Designing a minibinder for a bacterial HepT toxin

The surface covered by this binder was mostly helical, with a connecting loop, and it mixed nonpolar side chains with charged ones. It belonged to a bacterial HepT family RNase toxin from a type VII toxin-antitoxin system. All structures and binding effects described here were computed, and none was measured.

Target sequence: MKRVLLNKIESIERCVKRIDDIYEGDIEKLNDYLYQDAIVLNIQRACQQSIDLSMYLCSKLGLGIPKDSRDSFRLLKSKGILTENTSNLMEKMVGFRNVVIHEYQDVELEVIKFIVKKGSKDFLTYTREILSYLKNLEEKEN

Starting binder, 65 residues: SRRRRREREVIDLVPVLLYFLGMSGDNSAEARAAIRAAIRELERRADQGDPEVRELLEELRRYLQ

Co-folded model of the target and the binder:
């Protein structure tokens, strides 16, 4: 269980790091389609890995079968693993996985800029709450 | 069509934006710029008679007040 959770957490954190590395605080990079595509891909990958992590954890804890991806986060919240704010946020990020961005227009770019500057940190809050759970579980076993 | 695709894109992006802003309470210049862009594009691209579009516009406008 722990090794799989840590591998998934590392995958999410790597996606966030790639977003930050691509962006480098240079907003002008978001005017280049290559950088735009790479950033969006990593946001969507972070969303998918977070879903996979929550689904895996629900399975391993025997919390029942989640009805859908969003329900997996709600089950973790009900067990006190995720805070309500984190659960609500991750449920909305499921929607971003499905967003199809064909051309990066003014509104799409503004949303991506906000996600790059602020939203990527929310993935790290999610992984931190999972890591806190793992640490508590290890202390209990010892 | 291209017009319907562009409408769907903005309708799908706005809830993501609002979630991040609502949860953080962010009122920065960047947040306001993103909200203004979302309003502009919803008004330009989306069916103003759609109850979902109207609700999104109300929420976005409330954020700017």
């Amino acid at each position: 269980m722990k090794r799989v959770l840590l591998n998934k957490i590392e995958s999410i954190e790597r996606c966030v790091k790639r977003i930050d590395d691509i962006y480098e605080g240079d907003i002008e990079k978001l005017n280049d389609y290559l950088y735009q595509d790479a950033i969006v891909l990593n946001i969507q990958r972070a969303c998918q890995q977070s879903i996979d992590l929550s689904m895996y954890l629900c399975s391993k804890l025997g919390l029942g079968i989640p009805k859908d991806s969003r329900d997996s986060f709600r089950l973790l919240k009900s067990k006190g693993i995720l805070t309500e704010n984190t659960s609500n946020l991750m449920e909305k990020m499921v929607g971003f996985r499905n967003v199809v961005i064909h051309e990066y227009q003014d509104v799409e770019l503004e949303v991506i800029k906000f996600i790059v500057k602020k939203g990527s940190k929310d993935f790290l809050t999610y992984t931190r709450e999972i890591l806190s759970y793992l640490k508590n579980l290890e202390e209990k076993e010892n | 069509s291209r017009r319907r695709r562009r409408e769907r894109e903005v309708i799908d992006l706005v809830p993501v934006l609002l979630y991040f802003l609502g949860m953080s309470g962010d009122n920065s210049a960047e947040a306001r710029a993103a909200i203004r862009a979302a309003i502009r594009e919803l008004e330009r691209r989306a069916d103003q008679g759609d109850p979902e579009v109207r609700e999104l516009l109300e929420e976005l406008r409330r954020y700017l007040q």

The starting binder could not be placed reliably on the target. Each trial altered the parent sequence, meaning the best design up to that point, and was compared with it. Substitutions always refer to the binder.

Trial 1. L17→V shortened a nonpolar side chain in the binder's first helix. With the parent unplaced, the leucine had no known partners. Predicted affinity stayed about the same. The variant's position was equally uncertain, and the substitution was not kept.

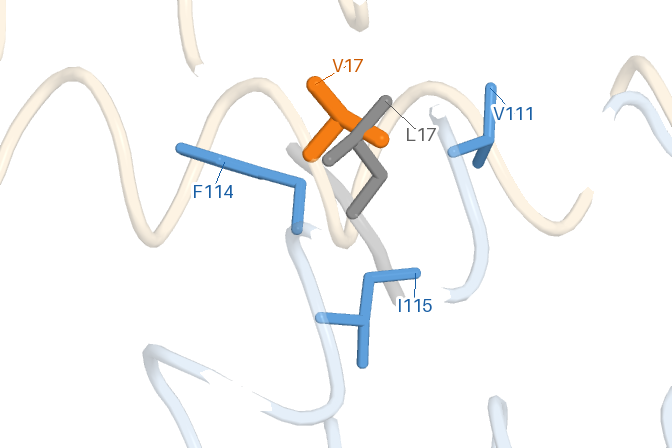
L17→V near target V111, F114 and I115, with the old side chain in gray, the new one in orange and target residues in blue. These views use one predicted model apiece and draw its polar contacts as dashes; the text counts only contacts that most of the models share.

Trial 2. L17→Y exchanged the same leucine for an aromatic ring bearing a hydroxyl. This was predicted to diminish binding and was discarded. No dependable binding geometry emerged, so contacts could not explain the loss.

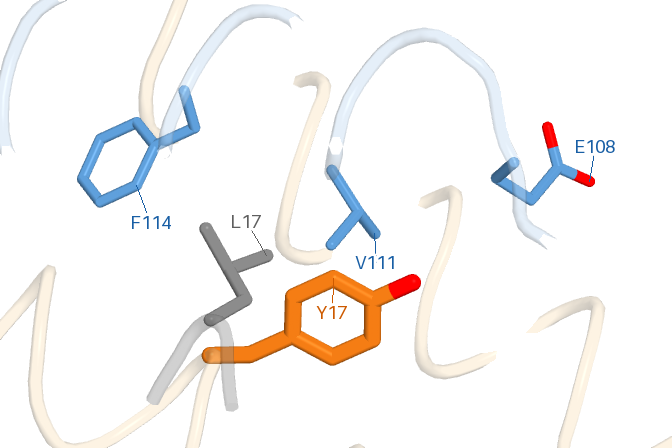
L17→Y with target E108, V111 and F114.

Trial 3. E9→D trimmed a first-helix acid, also without established contacts, while preserving its charge. The substitution was predicted to be harmless but no help. The binder still lacked a settled position, and the parent sequence stood.

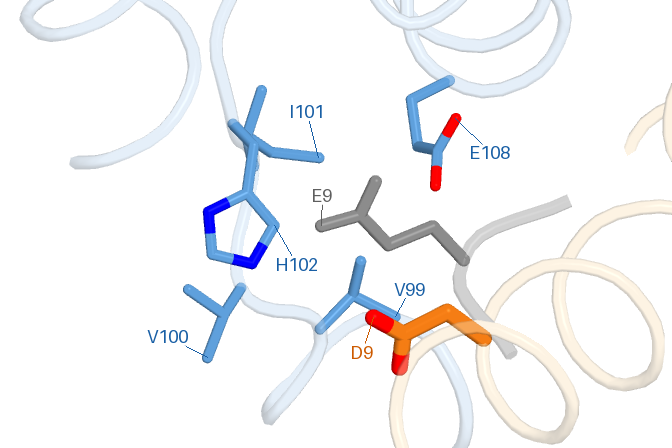
E9→D with target V99, V100, I101, H102 and E108.

Trial 4. L21→N/A37→E/R45→I made a first-helix leucine polar and, in the second helix, added an acid and removed a base. None of the original residues had known partners. The combination came out behind in the prediction and was dropped. With no trustworthy placement, the loss could not be traced to any one substitution.

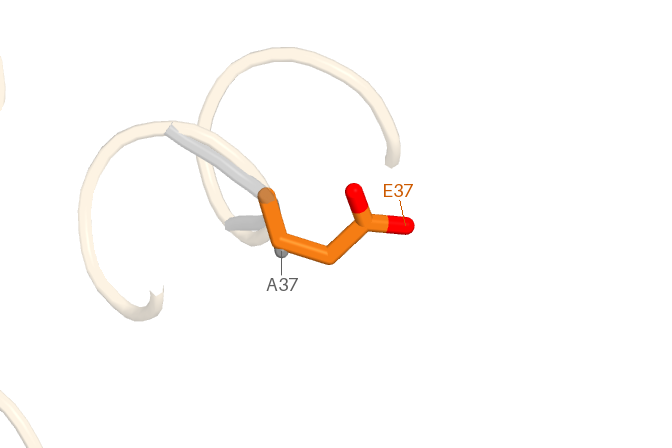
A37→E, with the old binder laid onto the new pose and no target residue close enough to draw.

Trial 5. L17→Y/F20→M/A33→E changed two nonpolar residues in the first helix and an alanine in the second, all still without defined contacts. Predicted affinity decreased, and the parent stayed. The variant again had no reliable position. Y17 had been unfavorable alone and may have contributed, but the other two effects were unknown.

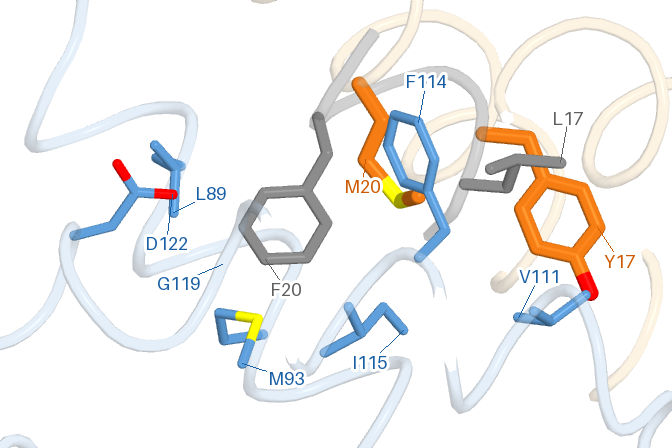
F20→M and L17→Y with target L89, M93, V111, F114, I115 and D122.

Trial 6. M23→R put a long, positively charged side chain near the end of the first helix, where methionine had no assignable partner. It was predicted to boost binding and became the parent sequence. The binder now had a credible position, with R23 forming a salt bridge to target D122 and a hydrogen bond to the backbone of target K118. Methionine's side chain can do neither job, so these directional contacts probably helped fix the helix in place.

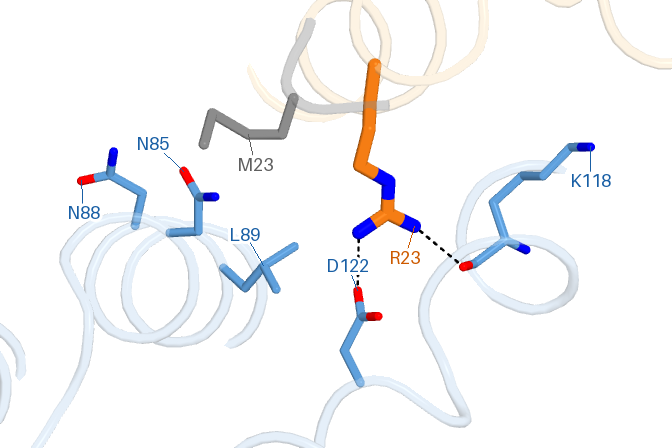
M23→R with target N85, L89, K118 and D122.

Trial 7. D26→N neutralized a binder loop residue that had rested against target F114 and K118 and formed a salt bridge with the lysine. The prediction showed little change, and D26 was retained. N26 made no lasting contact, and the binder shifted: its L13 left target V111 and I115, while its V16 moved from target I115 to V111. The salt bridge apparently influenced placement more than predicted affinity.

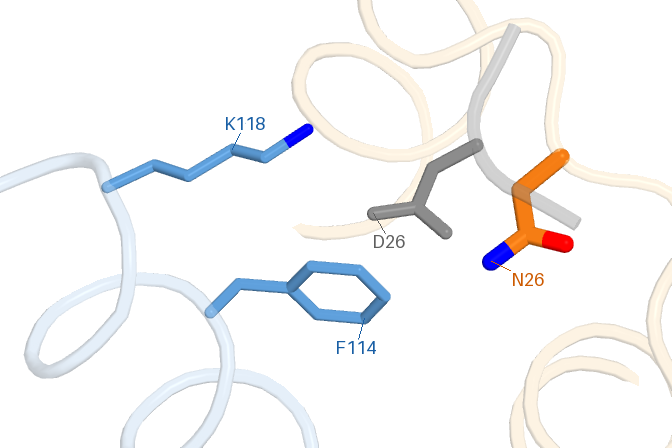
D26→N with target F114 and K118.

Trial 8. P15→D replaced a first-helix proline that had no consistent contact with the target. Predicted affinity increased greatly, and the substitution was carried forward. D15 formed a salt bridge with target K92, and binder D12 gained another with target R70. Proline lacks the backbone NH needed for regular helical hydrogen bonding, so simply removing it may have steadied the helix and supplied much of the benefit.

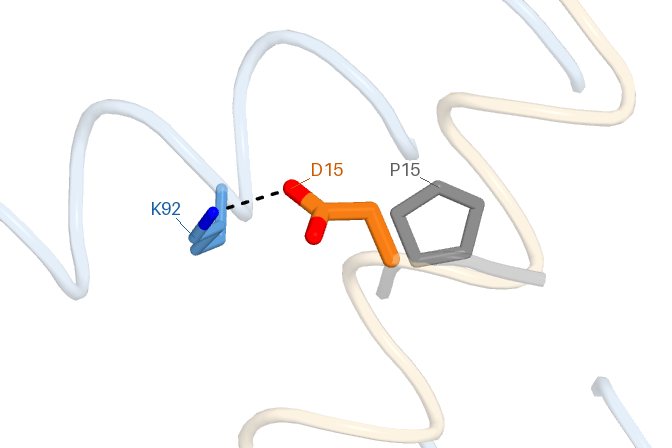
P15→D with target K92.

Trial 9. V16→Y/L17→F/A37→G introduced two rings in the first helix and removed a methyl group in the second. V16 had touched target K92, F96 and I115, L17 had touched target F114, and A37 had sat against target E108. The set was expected to enhance affinity and became the new parent. Y16 kept valine's partners and added target M93, F17 reached target V111 and I115 as well as F114, and G37 only grazed target E108 and V111. The rings plausibly covered the nonpolar surface more fully, though no single substitution could be credited.

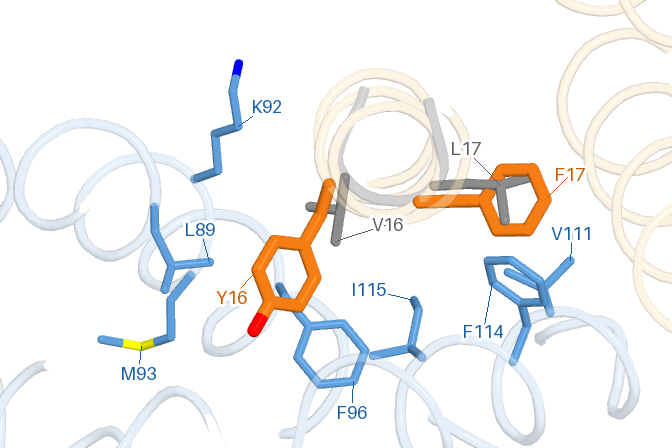
V16→Y and L17→F with target K92, M93, F96, V111, F114 and I115.

Trial 10. A34→L enlarged a second-helix residue that had nestled against target E110 and F114. It was predicted to be very harmful and was rejected. The binder could no longer be positioned with confidence. Most likely the helix lay so close to the target that a methyl group fitted where leucine's branched chain could not.

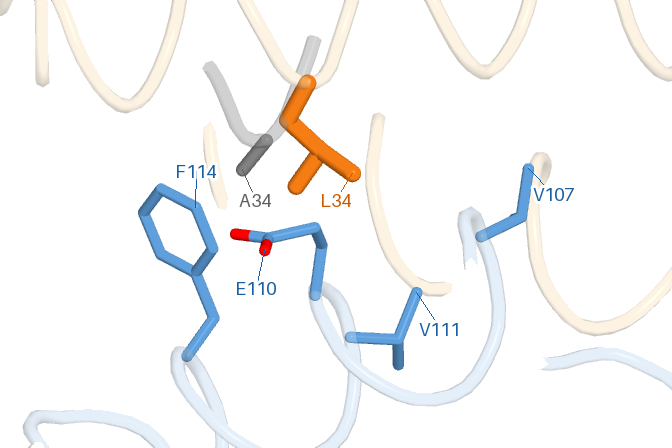
A34→L with target V107, E110, V111 and F114.

Trial 11. F20→L swapped a ring for a smaller aliphatic side chain in the first helix, where phenylalanine had contacted target L89, I115, K118 and G119. The variant came out ahead in the prediction and took over as parent. L20 gave up target L89 but kept the other partners. Fewer contacts would not explain a gain, but leucine may have fitted more comfortably into the shallow space over target G119.

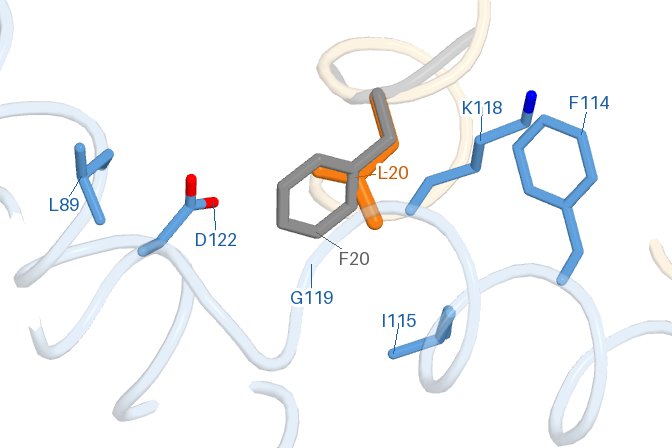
F20→L with target L89, I115, K118, G119 and D122.

Trial 12. Y19→F removed the hydroxyl from a first-helix ring lying against target L89 and K92. Predicted binding was essentially unchanged, so tyrosine stayed. F19 had the same partners, suggesting that the ring did the packing and the hydroxyl added little.

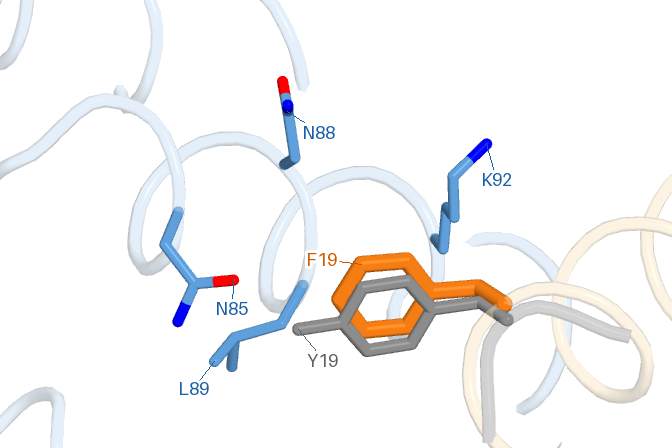
Y19→F with target N85, N88, L89 and K92.

Trial 13. I35→T placed a smaller, more polar residue at a second-helix position with no regular target contact. It was predicted to be neutral and was not adopted. Threonine did not engage the target either, as expected for a position outside the interface.

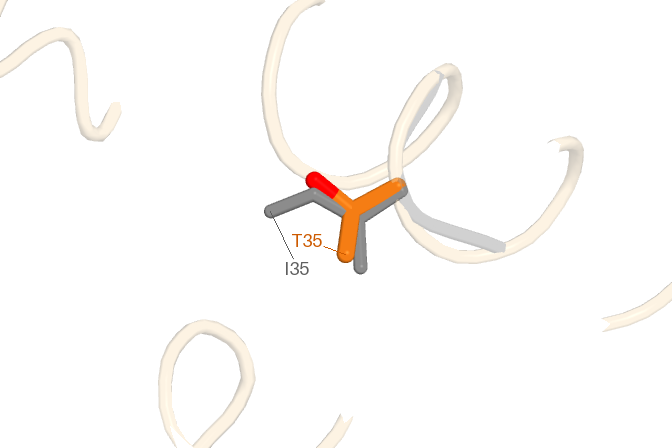
I35→T, with no target residue near enough to show.

Trial 14. L20→Y put a hydroxyl-bearing ring where leucine had fitted against target I115, K118 and G119. This was expected to reduce affinity sharply, and leucine was kept. Y20 reached target L89 and hydrogen-bonded to target D122, but lost target I115. Along the same helix, binder D12, L13 and Y19 lost contact with target G95, V107 and K92, respectively. Since leucine had also outperformed phenylalanine, excess bulk was the likely problem, and the new hydrogen bond did not compensate.

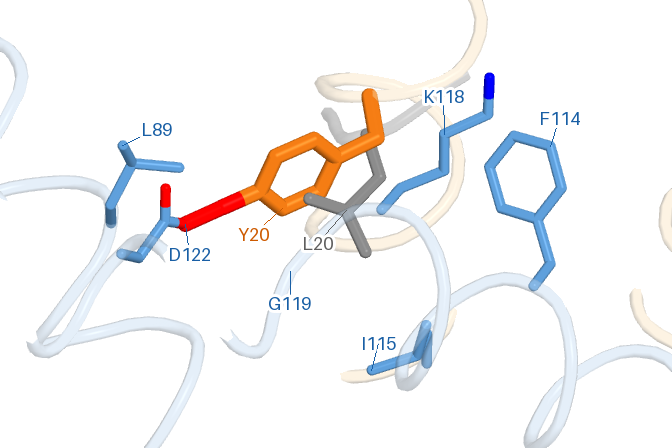
L20→Y with target L89, I115, K118, G119 and D122.

Trial 15. E9→H/E43→Q/R54→Q replaced a charged residue in each of the three helices. E9 had leaned on target V99, while the other two had no persistent contacts. The set came out level in the prediction and was left behind. H9 still touched target V99 and added a hydrogen bond to target E103, and neither glutamine found a partner. That bond may have been worth little at the exposed rim, where water competes.

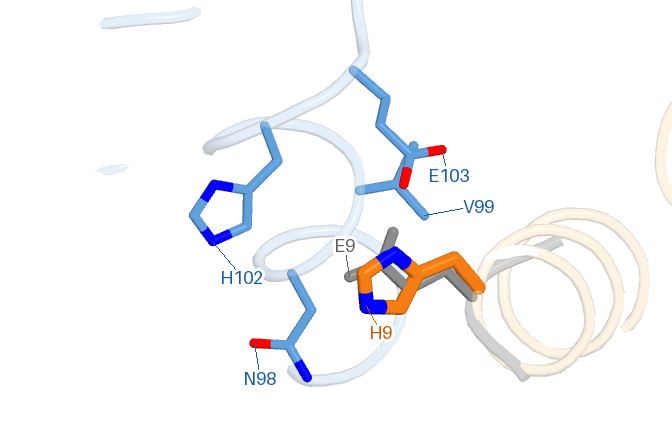
E9→H with target N98, V99, H102 and E103.

Trial 16. D15→V exchanged the aspartate paired with target K92 for a nonpolar residue. Predicted affinity hardly moved, and the parent kept D15. Valine packed against the lysine without a salt bridge. The charge pair was thus dispensable, supporting the inference that the earlier gain here came largely from removing proline.

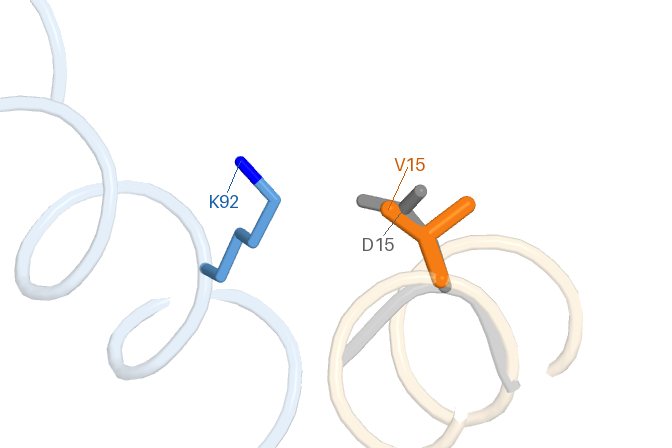
D15→V with target K92.

Trial 17. A31→I added a bulky, branched side chain to the second helix, where alanine had rested on target F114. It was predicted to diminish binding severely and was discarded. The binder shifted, leaving I31 only brushing target E110, and binder L13 traded target F96, V107 and V111 for V99 and Y104. As at position 34, the larger residue probably pushed the helix away from a close fit.

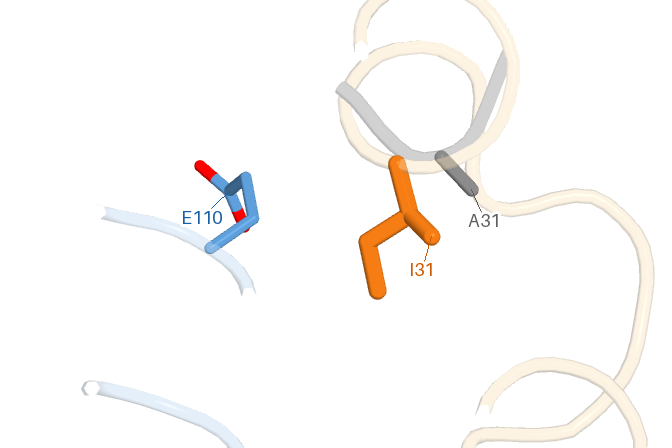
A31→I with target E110, the old binder laid onto the new pose.

Trial 18. R54→Q, this time alone, removed a third-helix charge that had no sustained contact with the target. It made no real difference to predicted affinity and was not kept. Q54 also stayed clear of the target. A hydrogen bond appeared elsewhere, between binder Y19 and target N85, without evident benefit.

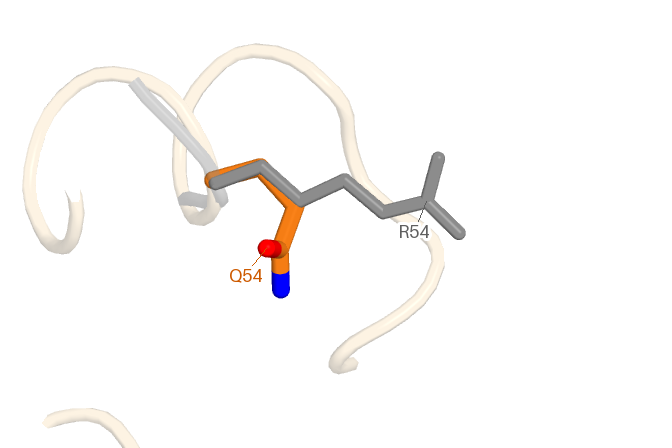
R54→Q, with no target residue within drawing range.

The best design was the one from trial 11, carrying P15→D/V16→Y/L17→F/F20→L/M23→R/A37→G. It came out far ahead of the start in the prediction and had a confidently modelled interface.

Final binder: SRRRRREREVIDLVDYFLYLLGRSGDNSAEARAAIRGAIRELERRADQGDPEVRELLEELRRYLQ

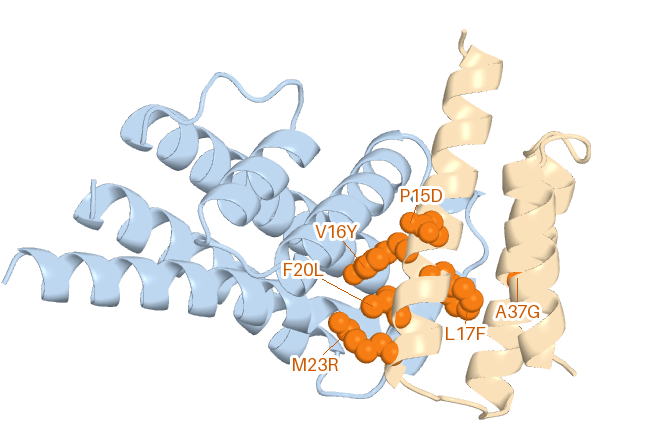
The whole final complex, with the target in pale blue, the binder in pale orange and side chains that differ from the start as orange spheres.

For this target, the predictions favored a proline-free first helix laying nonpolar side chains across target M93, F96, V111, F114 and I115. Binder L13, Y16, F17 and L21 supplied that cover, although the rings at 16 and 17 gained only as part of a set. Either tested ring suited binder position 19, beside target L89 and K92. Position 20, over target G119, did best with leucine.

Among polar contacts, the predictions most clearly favored arginine at binder position 23, facing target D122 and the K118 backbone. Binder D12, R40 and R45 also paired with target R70, E108 and E103, respectively, but were not tested individually. The salt bridges from binder D15 and D26 could each be lost with little predicted cost.

On the second helix, the predictions favored alanines at binder positions 31 and 34, close against target F114. The things to avoid were bulk at either position, an aromatic ring at 20, especially tyrosine, and proline at 15.